The target is the phage XkdN-like tail assembly chaperone protein (TAC), from bacteria.

Target sequence: MSKTEIIGQATPEQIQEWKGKNGGVIFKITVTDKEEKKHVCYLRKPRRKDISAASVAARVDQLKFNETLMRQCWLGGDPEIRTDDDLFLAASGQVADIVEVAEAELEKL

Starting antibody Fv, its heavy chain (HC) and light chain (LC) each numbered sequentially: VH: QVQLVQSGAEVKKPGASVKVSCKASGYTFTDHAMHWVRQAPGQGLEWMGYINPRRGTTKYNEKFKGKATMTSDTSASTAYMELSSLRSDDTAVYYCARGGKNSPVTDYWGQGTTVTVSS VL: DIVMTQSPSTLSASVGDRVTITCKASQSVFKFLAWYQQKPGKAPKLLISDATSLESGVPSRFSGSGSGTEFTLTISSLQPDDFATYFCQQYDLLPFTFGQGTKLEIK

Predicted complex (target, then binder):
């Protein structure tokens, strides 16, 4: 009997440290591979300059937006989410959700 | 305590192949990618690729595709790298190195395996 | 491939000196940079990860700084044990790449 292993899981202490250094909010992306194992990574909330840098990268290749944003905001987790095409594509939808939250907050200032 | 113990030095003739082993202990073998790095005599370090033993997936530096084949045996906690069609410029020390759980940075290294290719 | 260029290639310094080794990336690697120490006949040893994070067991005289394209390794008070070659490595994009190395000679 196997328990579902989560690759890239941070400790509660690490998560609290990241929250303290990043304004109380961080995001966890979870993706499931074809062997049904879970992979996680953690991002800080994107800032306007992170989105701007990602937009510049996207001029050449739209997948570069998500790639650049994940690098800019990366706190920790399974690095294969960035280096494995299947894991990266599975994570991409959640990156878009994170951007939408950050953009709405900036506009309400 | 994490330890990576590599197989012994090899002397080969051009055209032969060699398989280097890297036995891991002191940690859960499938939680960490195993990287391979070469160092030619008097030269710097060159990343060759890694294998993820949990998934069996590999990533190769394009320079070594077709030259190197990386495999693992999870029941033996051992990673392998085979070099084929050896040439004299394949003479180097070959290291295995453990990737981090949350980062691809390599925190523990094997002692190195010297492969010498000469006629 | 991301080219990592170290300077200087060789550095001579005395015990007690403050030394700085630099590493420049051909494009941004963000914080994804490590520093390694290698003594003759030995495997490299990880000193610093994520540009600034000192690895456990590494003396506090070692420090790393920088982000993006320019990084430095500093030894605040050089000790005899610090005679070695130092490598930076980026691990942002595949293939991961090392700098050519900096040989630190104590005089």

Every structure and effect on binding here is a computed guess, presumably reasonable, rather than a measurement.

What happens when LC F32E puts an acid in place of an aromatic ring in CDR-L1?

Result: The candidate scores below the starting design, which remains the running best. Neither can be placed reliably on the target, so no contacts explain the difference.

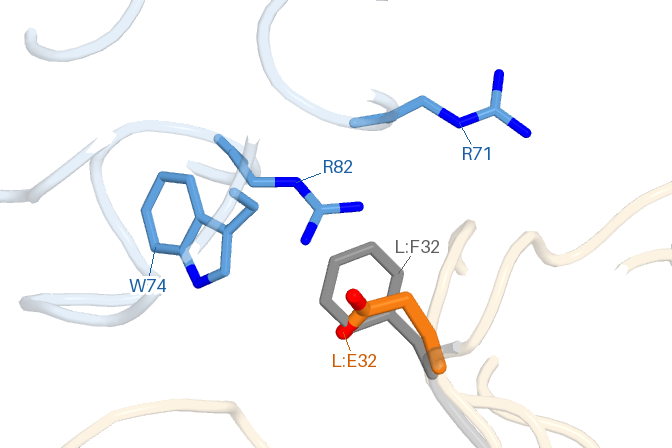
LC F32E with target R71, W74 and R82; close-ups show the old side chain in gray, the new one in orange and target residues in blue. Only one of the repeated predictions is pictured each time, with dashes for its possible hydrogen bonds; some don't hold up in repeat predictions, and the text doesn't count them.

What about HC R55H, which trades a long, charged side chain in CDR-H2 for a compact ring?

Result: The modelled interface improves, and the antibody now takes up a well-defined position. HC H55 hydrogen-bonds to target E5 and rests against target E5, I7 and K37. A mostly neutral histidine may suit the neighboring lysine better than arginine does, though the arginine's own contacts are unknown. This becomes the running best.

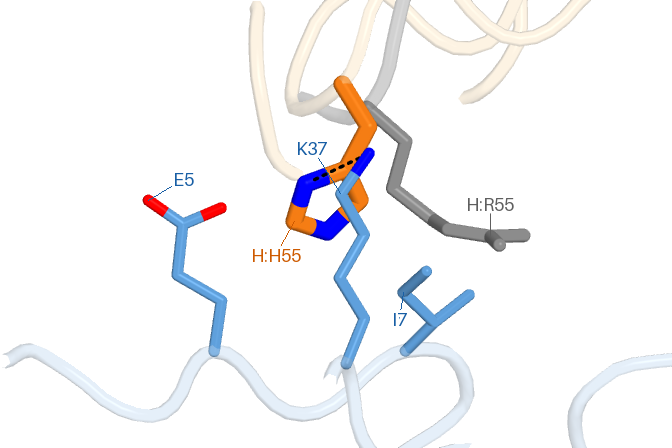
HC R55H with target E5, I7 and K37, the old binder overlaid on the new pose.

Does adding a hydroxyl in CDR-L1, with LC F30Y, matter?

Result: The swap is predicted to be neutral and is not kept. Either ring lies against the helical target residues T68, R71 and Q72, and the hydroxyl finds no new partner. Elsewhere, HC N102 loses touch with target W18, at no evident cost.

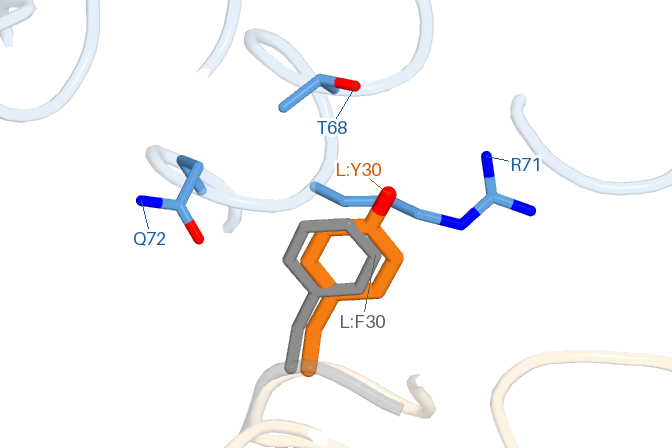
LC F30Y beside target T68, R71 and Q72.

How do two larger side chains fare, HC H55W + HC N102R, in CDR-H2 and CDR-H3?

Result: The pair is predicted to weaken binding greatly and is dropped. In the running best, HC H55 bonds to target E5, while HC N102 hydrogen-bonds to the target backbone at G8 and Q9 and nestles against target A10, W18 and G76. The candidate has no dependable placement. Crowding is plausible, but neither swap can be blamed individually.

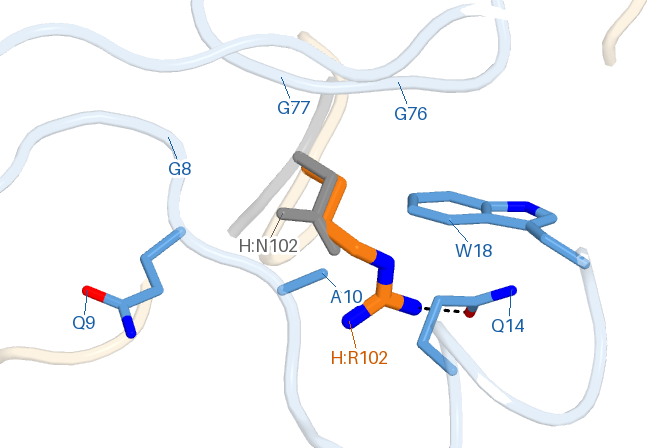
HC N102R among target G8, Q9, A10, Q14, W18, G76 and G77.

What does a positive charge in CDR-L3, LC Y91R, do?

Result: It is computed to be unfavorable, and tyrosine stays. Both residues hydrogen-bond to target R82 through their backbone, but the arginine also brings its charge close to that of target R82. Repulsion is the likely cost.

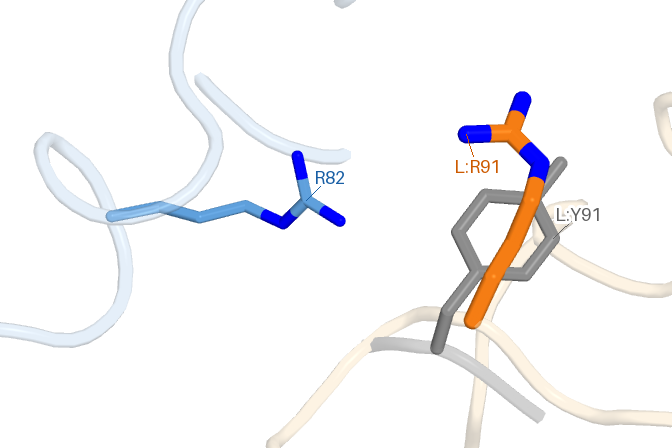
LC Y91R beside target R82.

Suppose LC F30N makes this CDR-L1 side chain small and polar: what follows?

Result: The candidate scores far below the running best and is set aside. Phenylalanine covers target T68, R71 and Q72, whereas with asparagine the whole complex becomes uncertain. Polar residues have carbon-rich stretches too, and these probably favor a broad ring over a short amide.

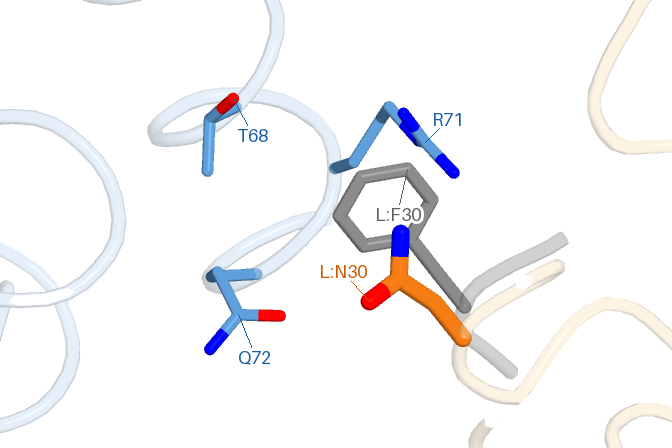
LC F30N with target T68, R71 and Q72.

How does HC K59Y, from charged to aromatic in CDR-H2, compare?

Result: It is predicted to be deleterious, so lysine is retained. HC K59 lies along target E80 and forms a salt bridge with target D84. Tyrosine cannot supply that charge, which may explain the drop, although the candidate's position is too uncertain to show its contacts.

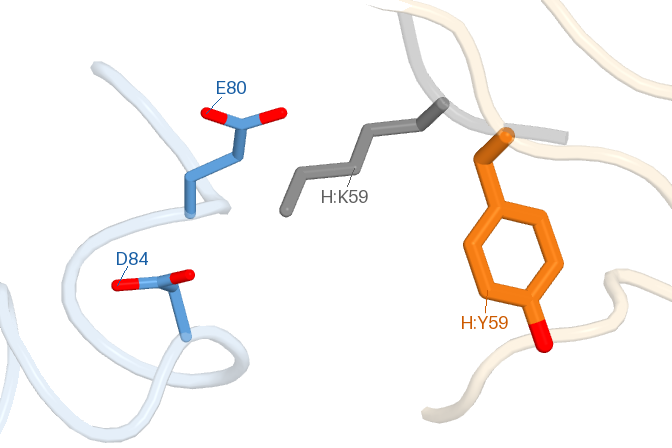
HC K59Y near target E80 and D84.

What comes of replacing the CDR-H3 proline, with HC P104L?

Result: The swap is predicted to strengthen binding and joins the running best. Leucine touches target P79 just as proline does, and the differences lie around it. HC N102 gains contact with target G8 and G77 while leaving target A10 and W18, LC L93 reaches target R71, and HC H55 leaves target I7. Removing proline's backbone constraint may let the loop settle differently.

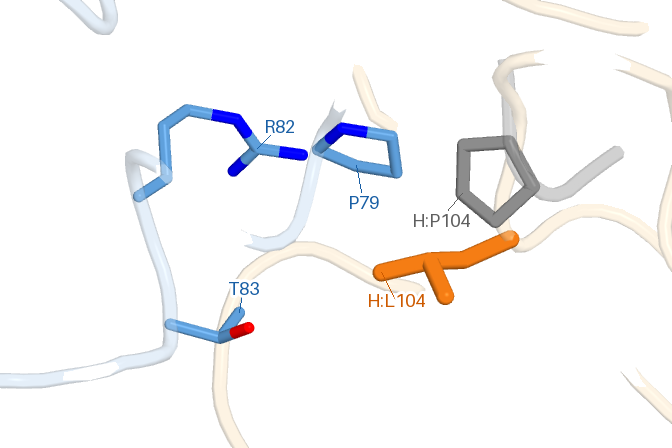
HC P104L with target P79, R82 and T83.

What if HC N52I + LC D92S changes CDR-H2 and CDR-L3 together?

Result: The modelled interface deteriorates sharply, leaving no trustworthy arrangement, and both swaps are discarded. In the running best, HC N52 only grazes target E80, but LC D92 forms salt bridges with target R71 and R82. The missing acid is the natural suspect, though this pair does not isolate it.

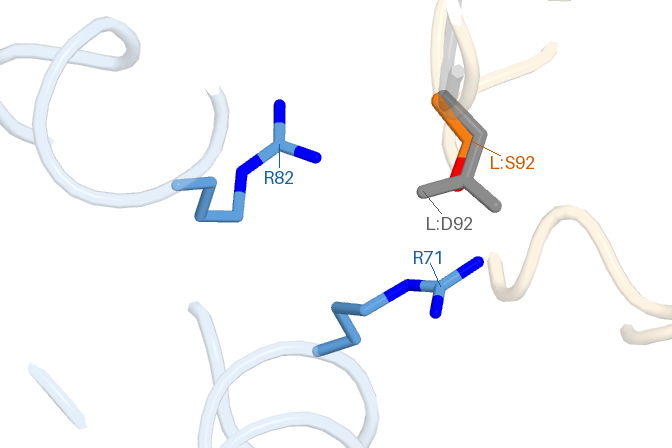
LC D92S with target R71 and R82, the candidate overlaid on the earlier design's pose.

How does a larger ring in CDR-L3, LC Y91W, fare?

Result: It scores far below the running best and is not adopted. Tyrosine here hardly meets target R82, while tryptophan leans against it and bonds to it through the backbone. However, HC Y50 loses its hydrogen bond to target E80, and HC N102 parts from target G8. The bulk may gain local contact by disturbing the heavy chain's fit.

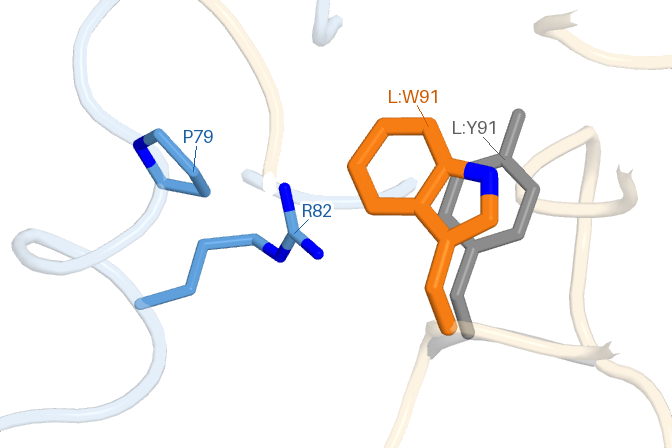
LC Y91W beside target P79 and R82.

And LC F30L, which keeps the side chain hydrophobic but removes its ring?

Result: This is computed to be strongly unfavorable, so phenylalanine stays. Leucine still meets target R71 and Q72 but misses target T68. LC K31 loses its bond to the backbone of target W74, and LC F32 comes away from target R71. HC K59 gains a bond to the backbone of target T83, but HC R54 nears the like-charged target K37. Since tyrosine is tolerated and asparagine is not, an aromatic face seems to be what counts.

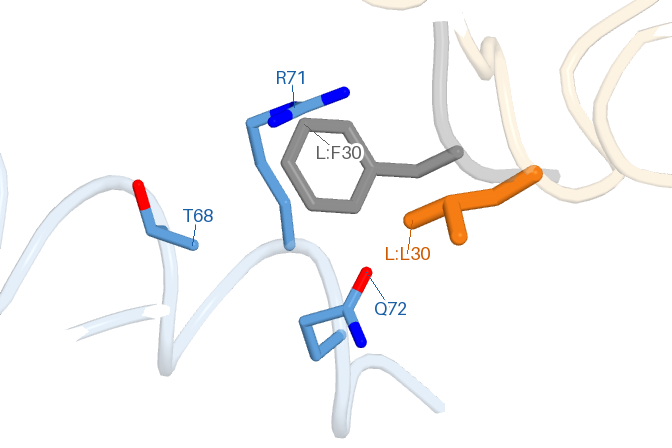
LC F30L with target T68, R71 and Q72.

What do the adjacent CDR-L3 swaps LC Y91K + LC D92L bring?

Result: They are predicted to weaken binding severely, and neither is kept. LC Y91 only brushes target R82, whereas LC D92 pairs with target R71 and R82. The candidate cannot be positioned with any assurance. Adding a positive charge and removing a negative one could each hurt beside these arginines.

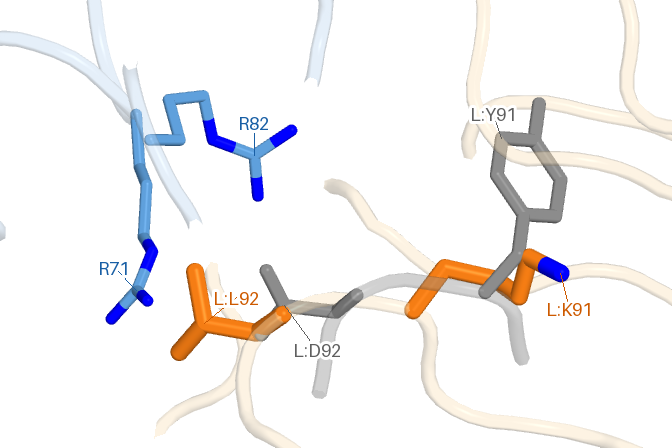
LC Y91K + LC D92L near target R71 and R82.

What happens with HC L104P + LC F32Y, restoring proline and adding a hydroxyl in CDR-L1?

Result: The candidate scores far below the running best, which stands. HC L104 contacts target P79, and LC F32 sits against target R71, W74 and R82; after the swaps, no clear binding mode emerges. Proline reverses an earlier gain and may account for some of the loss, leaving the hydroxyl's share unknown.

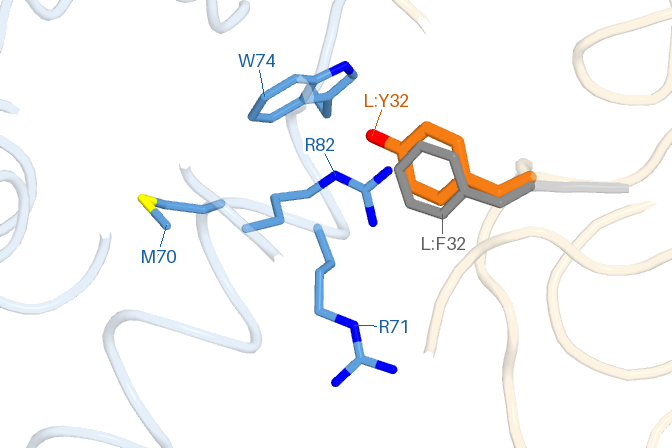
LC F32Y with target M70, R71, W74 and R82, the candidate overlaid on the earlier design's pose.

What does lengthening the CDR-H3 amide by one carbon, HC N102Q, do?

Result: It is predicted to be beneficial and is carried forward. Asparagine touches target G8 and G77 and bonds to the backbone of target Q9. Glutamine bonds to the backbone at all of these, probably thanks to its reach. HC H55 also gains a hydrogen bond to target K37, and HC K59 one to the backbone of target T83.

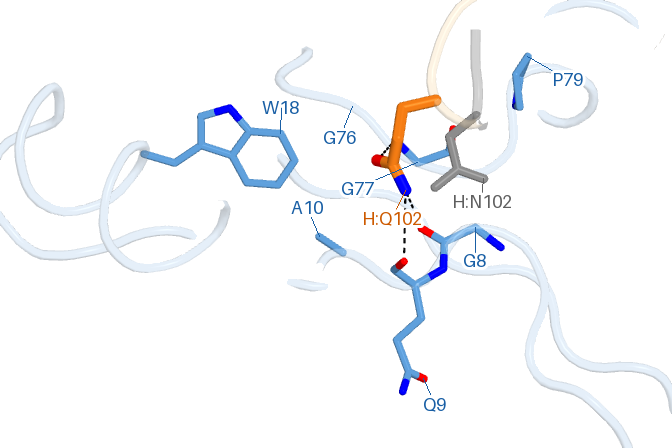
HC N102Q among target G8, Q9, A10, W18, G76, G77 and P79.

How about HC T57N + HC Q102Y, an amide in CDR-H2 and a ring in CDR-H3?

Result: The pair scores about level with the running best and is not taken up. Either residue at HC 57 merely skims target E80. Tyrosine gives up glutamine's side-chain bonds but spreads over target G8, Q9, A10, G76 and G77, with a backbone-to-backbone bond to the last. HC H55 no longer rests against target K37. Surface contact may be standing in for hydrogen bonding.

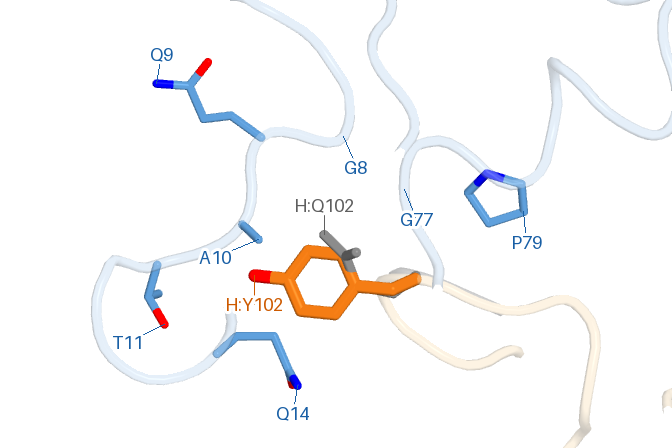
HC Q102Y among target G8, Q9, A10, T11, Q14, G77 and P79.

How does LC Y91W behave now that HC Q102 is present?

Result: The modelled interface deteriorates, and tyrosine again stays. Both residues make the same backbone bond to target R82. Meanwhile HC H55 loses its bond to target K37, HC K59 its close fit against target T83, and HC L104 its contact with target R82. Once more, the larger ring appears to unsettle the heavy chain.

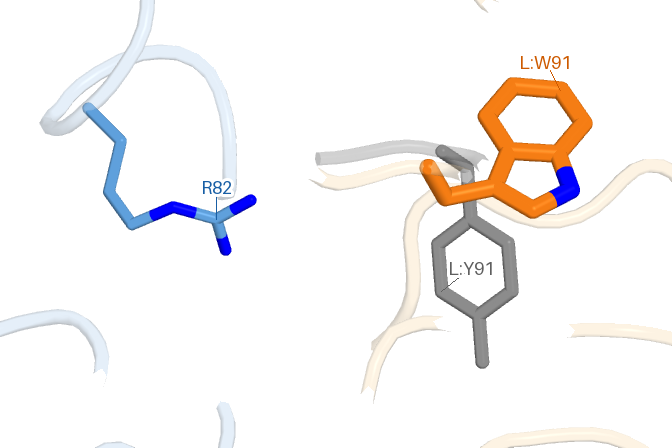
LC Y91W beside target R82.

What follows from HC T57H + HC Q102L, a histidine in CDR-H2 and a branched hydrocarbon in CDR-H3?

Result: The pair is computed to be favorable and becomes the running best. Histidine, like threonine, scarcely reaches target E80. Leucine replaces glutamine's side-chain bonds with a fit against target G8, A10 and G77, and its backbone bonds to that of target G77. HC N52 loses some contact with target E80, and HC H55 its bond to target K37. These small glycine and alanine residues may welcome a nonpolar cover, but neither swap is tested alone.

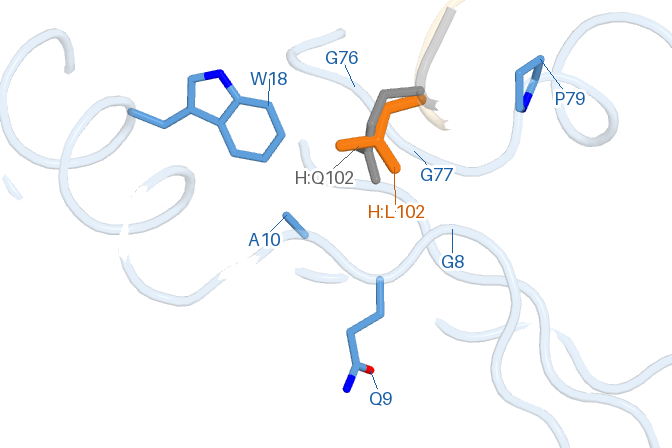
HC Q102L among target G8, Q9, A10, W18, G76, G77 and P79.

The overall best carries HC R55H + HC T57H + HC N102L + HC P104L, with the light chain unchanged. It scores far above the start, and its interface is modelled with confidence.

Final sequence: VH: QVQLVQSGAEVKKPGASVKVSCKASGYTFTDHAMHWVRQAPGQGLEWMGYINPRHGHTKYNEKFKGKATMTSDTSASTAYMELSSLRSDDTAVYYCARGGKLSLVTDYWGQGTTVTVSS VL: DIVMTQSPSTLSASVGDRVTITCKASQSVFKFLAWYQQKPGKAPKLLISDATSLESGVPSRFSGSGSGTEFTLTISSLQPDDFATYFCQQYDLLPFTFGQGTKLEIK

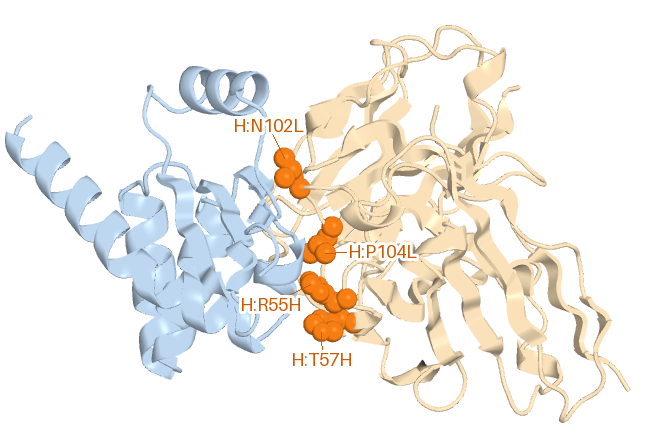
The final complex, with the target in pale blue, the binder in pale orange and side chains that differ from the start as orange spheres.

So what does this target want? On the light chain, the predictions favor an aromatic ring at LC 30 against target T68, R71 and Q72, and phenylalanine at LC 32 against target R71, W74 and R82. They also appear to favor an acid at LC 92 bridging those arginines, although it is only ever changed in pairs. LC K31 adds a bond to the backbone of target W74, and LC L93 and L94 cover target R71 and T83.

On the heavy chain, they favor leucine at HC 104 over target P79, R82 and T83, and an uncharged residue at HC 102 against target G8 and G77: glutamine scores above asparagine, and leucine higher still when paired with HC H57. CDR-H2 supplies polar links, with HC Y50 and K59 bonding to target T83, HC N52 to target E80, and HC R54 pairing with target E5. Histidine is preferred to arginine at HC 55, though it is not among the final design's main contacts.

The predictions argue against positive charge or tryptophan at LC 91, against losing the ring at LC 30, against an acid at LC 32, and against trading HC K59 for tyrosine.